Scientist: Which surface of the target does this nanobody cover?

Colleague: A mostly helical face of a tetratricopeptide repeat protein from Aeromonas, where aromatic and aliphatic side chains lie among polar ones. All structures and effects here come from computation, with nothing measured experimentally.

Scientist: The target sequence is: MTYGEYTGDDAAHDMIEKEKFMKQKYQEAVSYEFGIGVDADFLKAIEIYEIAALRGHPQSNLKLGILYFHGHGVTQNINKAIKYFWKAGERGCALSYFTLGWIYDEGVLIPKDDDKAEYCYKKSAEKGNGNAQYNLSQLCLKISEKKAKKSYEKNQ

The starting nanobody is: QVQLVESGGGLVQAGGSLRLSCVVSGSSLYFADIGWYRQAPGKQRELVAAINYRGSTNYVDSVKGRFTISKDNAKKTVYLQMNSLKPEDTADYFCNLKDILDPGIDVWGQGTQVTVSS

Predicted complex (target, then binder):
């Protein structure tokens, strides 16, 4: 430990302690979700997942996204799910980007957004997600068909 | 908790039809890969028909053209339409759900019996 200065070694230590804290909170939340060593308490589990999620824990953000997307133990809330999926995706979660791509691509739960769908699918595919790779190729075909149809209608 | 309940089984004459239902509670179906499986006495459980979360279907050769799998996301229900039934289709029929967002969701129903008499 350097004398009174915040150094690169201090930053590395702080990062390690932050990740340890987030993993510990994630495991604690899982315990309350499933009643492992404690009585199951779904609202408590969500509160604890949020502690780790606020600090950027990808698995906690993914889990919260899934819970709000499906409405597992909470009222379904697609806008919250989207926010959590973005946070997890920005921290390297391929599955979160795949899910976002689908949400923007399908347009059933929110208005369709082909640009965001393509972006999210590309991010997920870059991390090796096969479902994103497939859906990206199908989206590109749909975009090409739309452009061809618009060109035809414009020439009529 | 995700649960699956099959129904629609019963006794039917060869050449007849049945429609099996698998009702899902505790999850949406938007990211569900669902399969219908069957198990005859003394045999291993085998896949019959599958529908992935995109709606793409797959069938074992022995049922192609006779069975159709479909799903209704709003009703959280998956169907197996079984036409031109044969005595060899006699089995317990089970649905399985896997959620591609949550690997911990891999759930089976308790099954429904289908008996096809000659």
């Amino acid at each position: 430990m350097t004398y009174g200065e915040y150094t690169g070694d201090d930053a590395a230590h702080d990062m390690i302690e932050k990740e340890k804290f987030m993993k510990q909170k994630y495991q604690e939340a899982v315990s309350y979700e499933f009643g492992i060593g404690v009585d199951a308490d779904f609202l408590k589990a969500i509160e604890i997942y949020e502690i780790a999620a606020l600090r950027g824990h990808p698995q906690s953000n993914l889990k919260l996204g899934i819970l709000y997307f499906h409405g597992h133990g909470v009222t379904q809330n697609i806008n919250k799910a989207i926010k959590y999926f973005w946070k997890a995706g920005e921290r390297g979660c391929a599955l979160s980007y795949f899910t976002l791509g689908w949400i923007y691509d399908e347009g059933v739960l929110i208005p369709k957004d082909d640009d965001k769908a393509e972006y999210c699918y590309k991010k997920s595919a870059e991390k090796g997600n096969g479902n994103a790779q497939y859906n990206l190729s199908q989206l590109c075909l749909k975009i090409s068909e739309k452009k061809a149809k618009k060109s035809y209608e414009k020439n009529q | 908790q995700v649960q699956l309940v099959e129904s629609g089984g019963g006794l039917v004459q060869a050449g007849g039809s049945l429609r099996l239902s698998c009702v899902v509670s505790g999850s949406s179906l938007y990211f569900a890969d669902i399969g219908w499986y069957r198990q005859a006495p003394g045999k291993q459980r085998e896949l019959v028909a599958a529908i992935n979360y995109r709606g793409s279907t797959n069938y074992v050769d022995s049922v192609k053209g006779r069975f159709t799998i479909s799903k209704d996301n709003a009703k959280k229900t998956v169907y197996l339409q079984m036409n031109s039934l044969k005595p060899e289709d006699t089995a317990d029929y089970f649905c399985n759900l896997k959620d591609i967002l949550d690997p911990g969701i891999d759930v089976w129903g308790q099954g429904t019996q289908v008996t096809v008499s000659s």

Numbering runs sequentially along each chain, without an antibody scheme, and each mutant is compared with the parent, the best design so far. What does p.Asp99Gly do in the binder's CDR3?

Colleague: It is predicted to diminish binding sharply. Binder Asp99 hydrogen-bonds to target His70, and with glycine the complex cannot be modelled reliably. Losing that bond, loosening the loop, or both could be responsible.

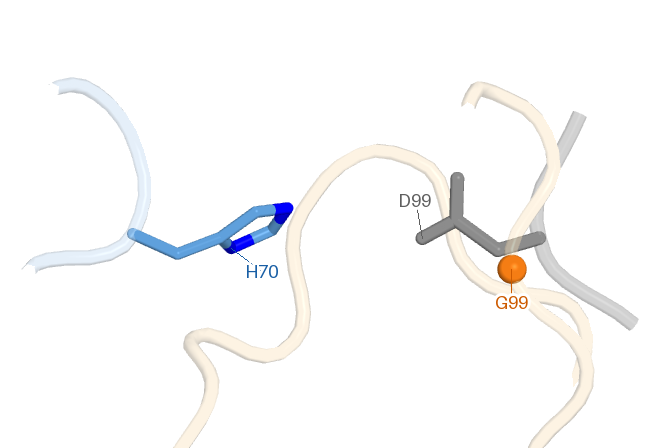
The p.Asp99Gly site with target His70, showing the old side chain in gray, the new residue in orange and the target in blue. Throughout, dashed lines are the polar contacts of just the one model drawn; the description keeps to bonds found in a majority of the models.

Scientist: What about p.Ser27Ala in CDR1?

Colleague: Predicted binding is essentially unchanged, so the parent stays. Serine only grazes target His70 and His72, and alanine grazes just His70. Elsewhere, the binder gains some packing and loses hydrogen bonds from Ser28 and Arg54, shifts that may offset each other.

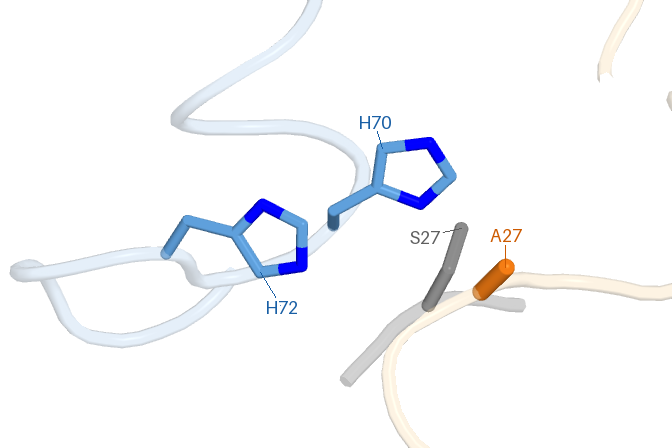
The p.Ser27Ala change beside target His70 and His72.

Scientist: And its neighbour, p.Ser28Asn?

Colleague: That is predicted to boost binding greatly, and the mutant becomes the parent. Serine makes backbone and side-chain hydrogen bonds with target His70, whereas asparagine rests against target Phe69. Binder Phe31 and Arg54 gain packing against target Ile103 and Trp102 respectively, though the salt bridge from binder Asp102 to target Lys63 disappears, as do contacts with target Asn131. Better nonpolar packing may contribute, but this mixed exchange hardly explains so large a gain.

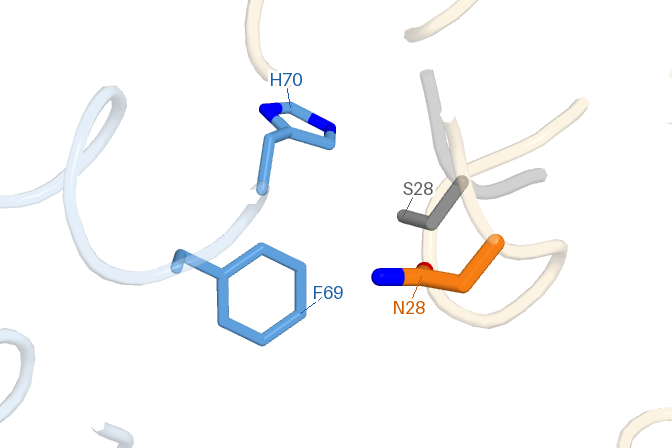
The p.Ser28Asn change with target Phe69 and His70.

Scientist: How does p.Gly104Leu fare in CDR3?

Colleague: It is predicted to diminish binding substantially. Glycine has no lasting target contact, while leucine reaches target Phe34. CDR1 contacts also shift, with binder Asn28 trading its packing against target Phe69 for a hydrogen bond to target His70. The added bulk may disturb how the loops sit, although the contacts leave the cause unclear.

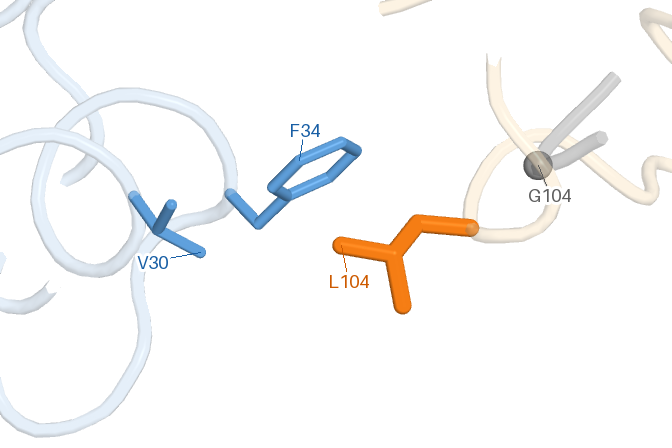
The p.Gly104Leu change with target Val30 and Phe34.

Scientist: What happens with p.Leu101His in the same loop?

Colleague: Binding is predicted to diminish steeply. Binder Leu101 nestles among target Ile66, Phe69, Leu95 and Thr99, and the histidine mutant finds no dependable placement. A polar ring probably suits this largely hydrophobic patch poorly.

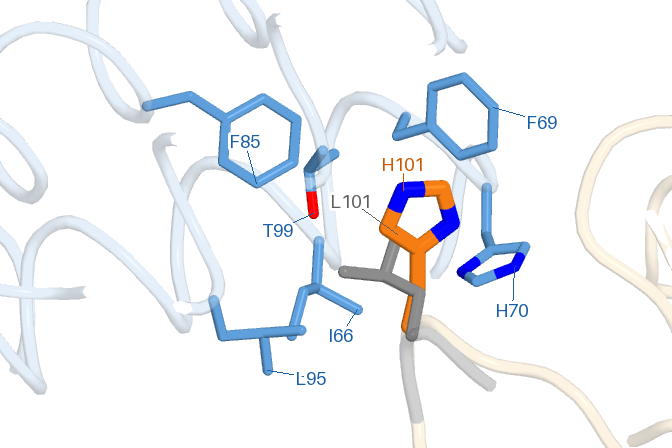
The p.Leu101His mutant laid onto the parent's pose, with target Ile66, Phe69, Leu95 and Thr99.

Scientist: And the CDR3 pair p.Asp102Leu/p.Ile105Pro?

Colleague: Together they leave predicted binding about level, and neither is kept. Binder Asp102 lies against target Ile66, while leucine there meets target His70 and His72. Proline gives up the faint touch that binder Ile105 has on those histidines. The pair seems to redistribute contact, and their separate effects are unknown.

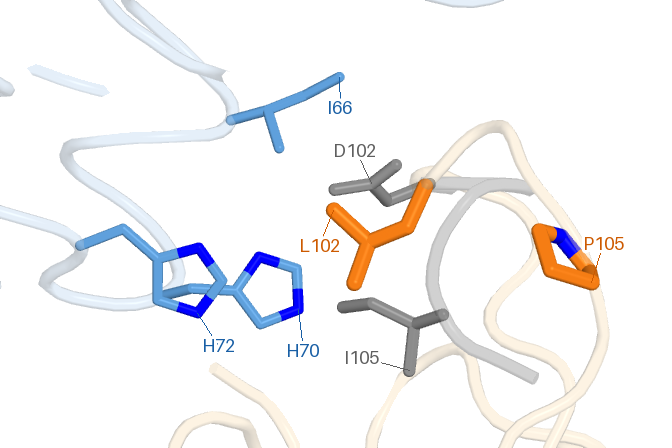
The p.Asp102Leu/p.Ile105Pro changes with target Ile66, His70 and His72.

Scientist: What does p.Arg54Tyr do in CDR2?

Colleague: This change is predicted to diminish binding severely. Binder Arg54 lies against target Trp102 and Tyr134, and with tyrosine no trustworthy complex emerges. A flexible, positively charged side chain can settle against aromatic rings in ways that a stiff, neutral one perhaps cannot.

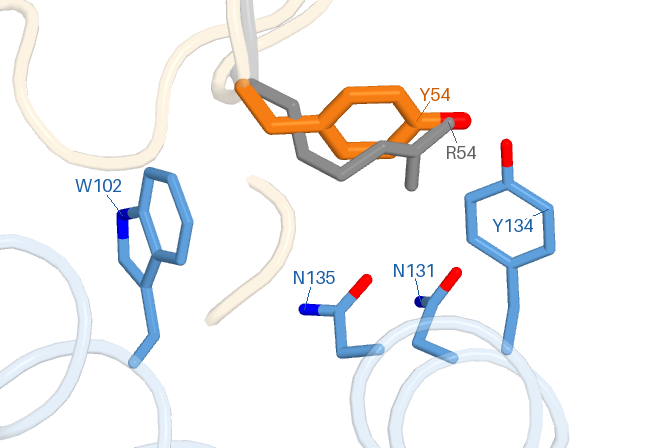
The p.Arg54Tyr mutant laid onto the parent's pose, with target Trp102, Asn131, Tyr134 and Asn135.

Scientist: Suppose CDR1 and CDR3 change together, as p.Tyr30Pro/p.Leu101Gly?

Colleague: The combination is predicted to diminish binding greatly, leaving the binder's position uncertain. In the parent, Tyr30 makes a backbone hydrogen bond with target Trp102 and covers target Val108 and Leu109, while binder Leu101 occupies its hydrophobic patch. Proline removes the aromatic ring and backbone NH, and glycine removes the leucine side chain. Either could be costly, so neither takes the blame alone.

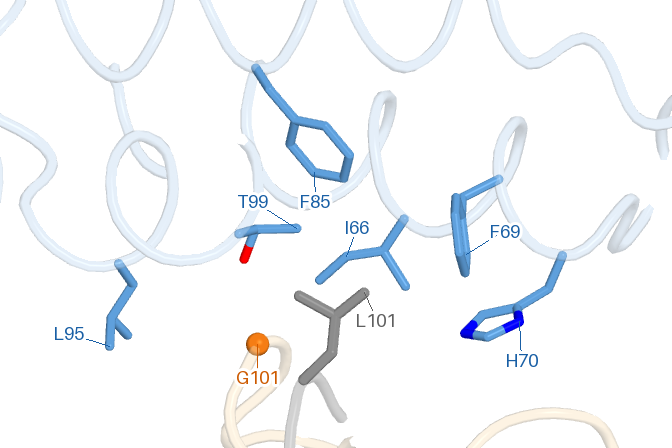
The p.Leu101Gly site with target Ile66, Phe69, Leu95 and Thr99.

Scientist: How about p.Phe31Leu in CDR1?

Colleague: It is predicted to boost binding and is carried forward. Leucine keeps phenylalanine's contacts with target Phe69, Phe98 and Trp102 but drops Thr99 and Ile103. Binder Asn28 now hydrogen-bonds to the target's Phe69 backbone and His70, and binder Ser27 to target His72, while binder Gly26 and Tyr30 lose backbone bonds. A smaller hydrophobic side chain may let the loop settle more favorably.

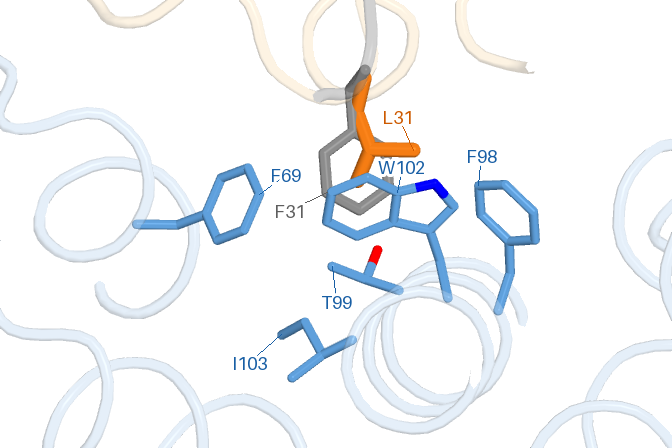
The p.Phe31Leu change with target Phe69, Phe98, Thr99, Trp102 and Ile103.

Scientist: What follows from p.Asn28Gln in that loop?

Colleague: Binding is predicted to diminish, so asparagine stays. Glutamine leans on target Phe69 and His70 and has a backbone hydrogen bond with His70, but does not reproduce asparagine's bonds to both residues. Binder Ser27 also loses its bond to target His72. The extra methylene probably carries the amide past its best position.

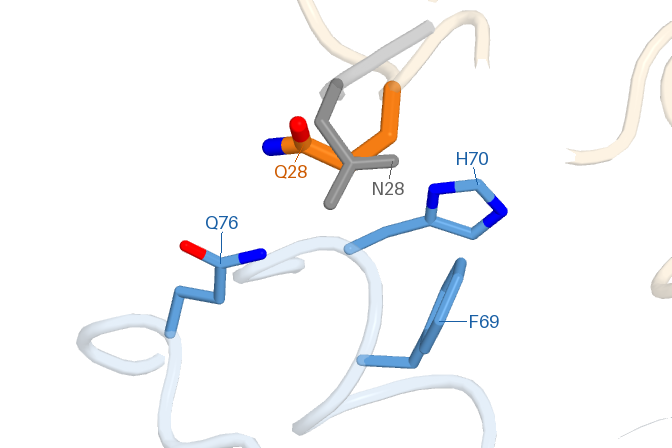
The p.Asn28Gln change with target Phe69, His70 and Gln76.

Scientist: And p.Tyr30Lys, also in CDR1?

Colleague: That is predicted to diminish binding strongly. Tyrosine spreads across target Phe69, Trp102, Val108 and Leu109. Lysine retains only Trp102 and adds a salt bridge to target Glu106, while binder Ser27 and Asn28 lose hydrogen bonds. The charge pair apparently cannot replace broad hydrophobic coverage and the neighbouring bonds.

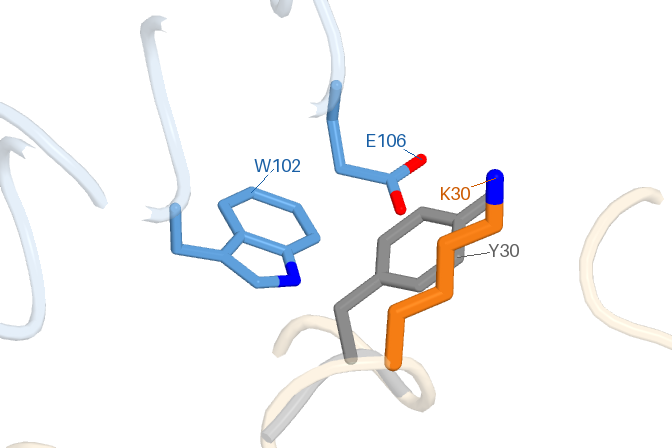
The p.Tyr30Lys change with target Trp102 and Glu106, the parent laid onto the mutant's pose.

Scientist: What about p.Ala32Met/p.Gly104Thr, spanning CDR1 and CDR3?

Colleague: The pair is predicted to boost binding, and both changes enter the parent. Neither original residue touches the target consistently, nor does the threonine, but methionine reaches target His70. Binder Asp102 and Ile105 also gain packing against target Ile66 and His72 respectively. Methionine may add useful surface and threonine may shape CDR3, but their contributions cannot be separated.

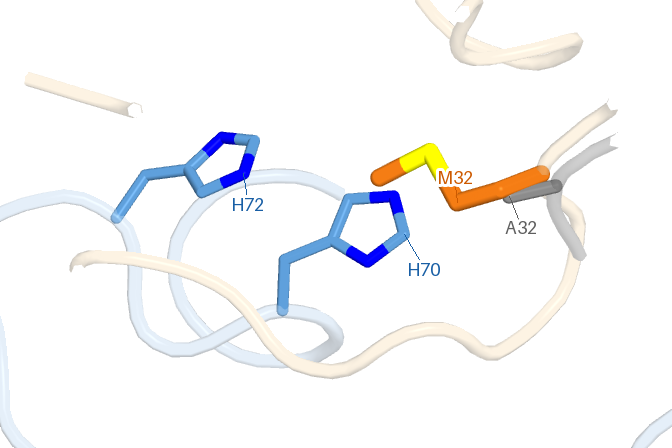
The p.Ala32Met change with target His70 and His72.

Scientist: How does CDR3 respond to p.Leu101Phe?

Colleague: Binding is predicted to diminish sharply. Phenylalanine keeps target Ile66 and Leu95 and gains Phe98, but loses Phe69 and Thr99. Binder Asp99 and Asp102 lose packing too. Taken with the histidine mutant, this suggests that the patch needs leucine's branched shape as well as its hydrophobicity.

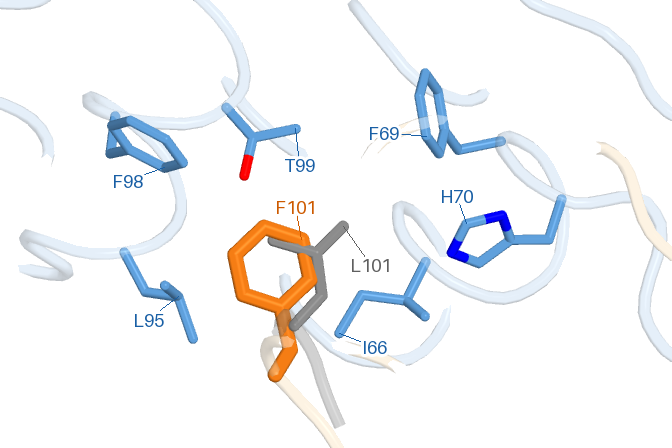
The p.Leu101Phe change with target Ile66, Phe69, Leu95, Phe98 and Thr99.

Scientist: What does p.Tyr53Thr do in CDR2?

Colleague: Predicted binding holds roughly steady, and the parent is retained. Tyrosine sits against target Phe98 and Asn131 and hydrogen-bonds to target Asn131 and Asn135, whereas threonine makes no persistent contact. Those interactions seem to bring little net benefit, perhaps because the polar groups bond just as readily to water.

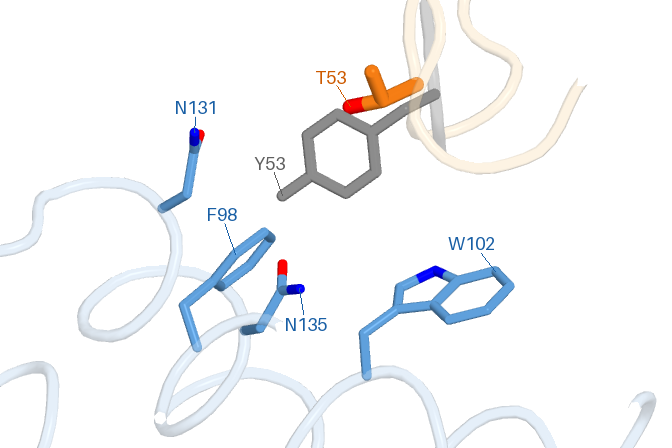
The p.Tyr53Thr change with target Phe98, Trp102, Asn131 and Asn135.

Scientist: And next to it, p.Arg54Gln?

Colleague: It is predicted to diminish binding. Both side chains contact target Tyr134, but the hydrogen bond moves from target Asn131 to Asn135. Since tyrosine also falls short here, arginine's reach or positive charge may be what matters.

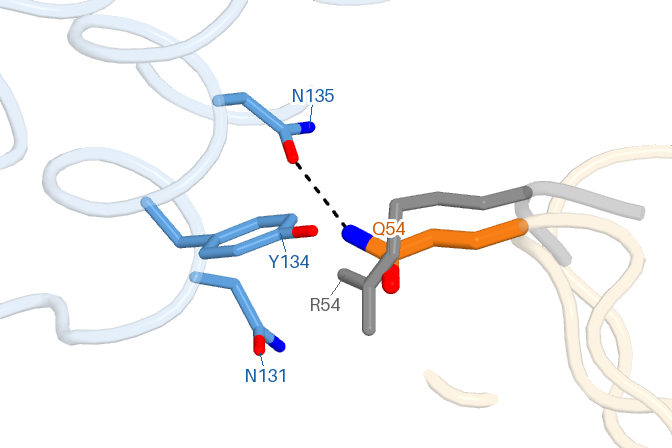
The p.Arg54Gln change with target Asn131, Tyr134 and Asn135.

Scientist: What happens with p.Gly26Ser/p.Tyr53Lys, in CDR1 and CDR2?

Colleague: This mutant is predicted to diminish binding heavily. Binder position 26 only brushes target Gly71 and His72 with either residue. Lysine stays against target Asn131 but loses tyrosine's hydrogen bonds and its contact with target Phe98. Threonine sheds those without evident cost, so their loss is an insufficient explanation. The new charge or the loss of glycine's flexibility could be involved.

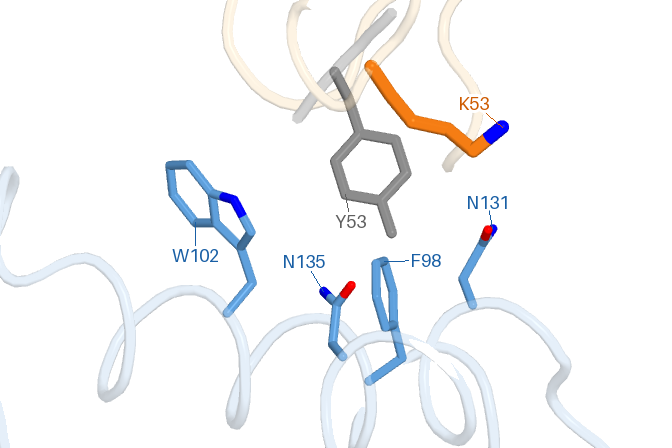
The p.Tyr53Lys change with target Phe98, Trp102, Asn131 and Asn135.

Scientist: And p.Tyr53Phe/p.Ile100Val, in CDR2 and CDR3?

Colleague: They make no appreciable difference to predicted binding and are not adopted. Phenylalanine preserves packing against target Phe98 and Asn131 but lacks the hydroxyl for hydrogen bonding. The shorter valine only skims target Phe98, where isoleucine rests against it. Again, the hydrogen bonds of binder Tyr53 look dispensable.

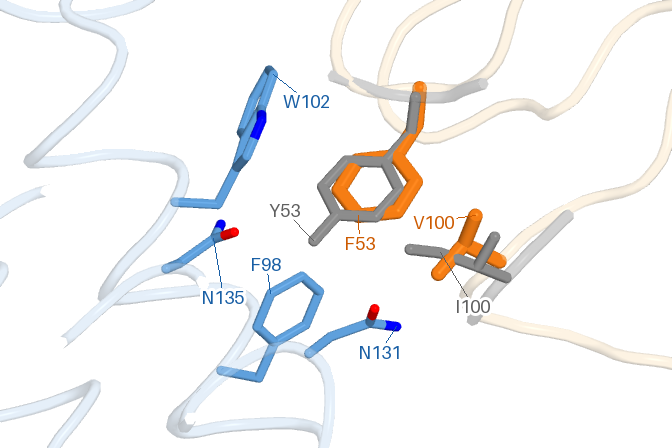
The p.Tyr53Phe/p.Ile100Val changes with target Phe98, Trp102, Asn131 and Asn135.

Scientist: Which design comes out best overall?

Colleague: The one carrying p.Ser28Asn/p.Phe31Leu/p.Ala32Met/p.Gly104Thr. Together these changes are predicted to boost binding greatly over the start, with a confidently modelled interface.

Its sequence is: QVQLVESGGGLVQAGGSLRLSCVVSGSNLYLMDIGWYRQAPGKQRELVAAINYRGSTNYVDSVKGRFTISKDNAKKTVYLQMNSLKPEDTADYFCNLKDILDPTIDVWGQGTQVTVSS

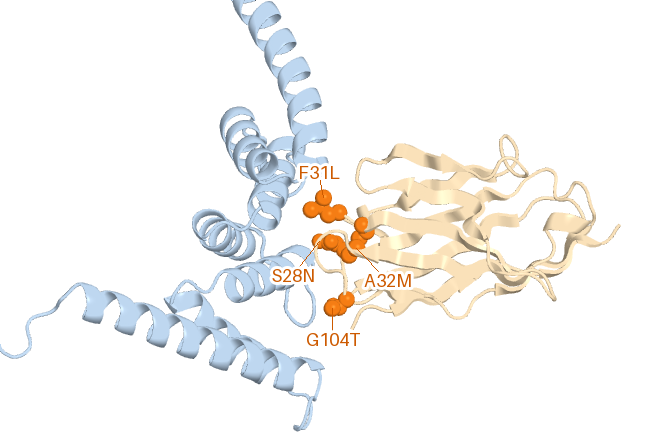
The whole final complex, with the target pale blue, the binder pale orange and side chains that differ from the start as orange spheres.

Scientist: So what does this target want from a binder?

Colleague: The predictions favor well-fitted hydrophobic side chains with polar anchors around them. Binder Leu101 suits target Ile66, Phe69, Leu95 and Thr99. Binder Tyr30 supplies a broad ring over target Phe69, Trp102, Val108 and Leu109, and leucine is preferred to phenylalanine beside it at 31.

Around target His70, they favor hydrogen bonds from the binder's short Asn28 and Asp99, along with Met32 and Thr104 as a pair. Near target Asn131 and Tyr134, they favor the long, charged binder Arg54. Binder positions 27 and 53 accept some substitutions, as do 100, 102 and 105 in the combinations tried.

In the binder, the predictions argue against glycine at 99, histidine or phenylalanine at 101, lysine at 30, leucine at 104, glutamine at 28, and tyrosine or glutamine at 54. They also disfavor p.Tyr30Pro/p.Leu101Gly and p.Gly26Ser/p.Tyr53Lys. An added contact or salt bridge is not expected to help if it spoils the fit of the surrounding loops.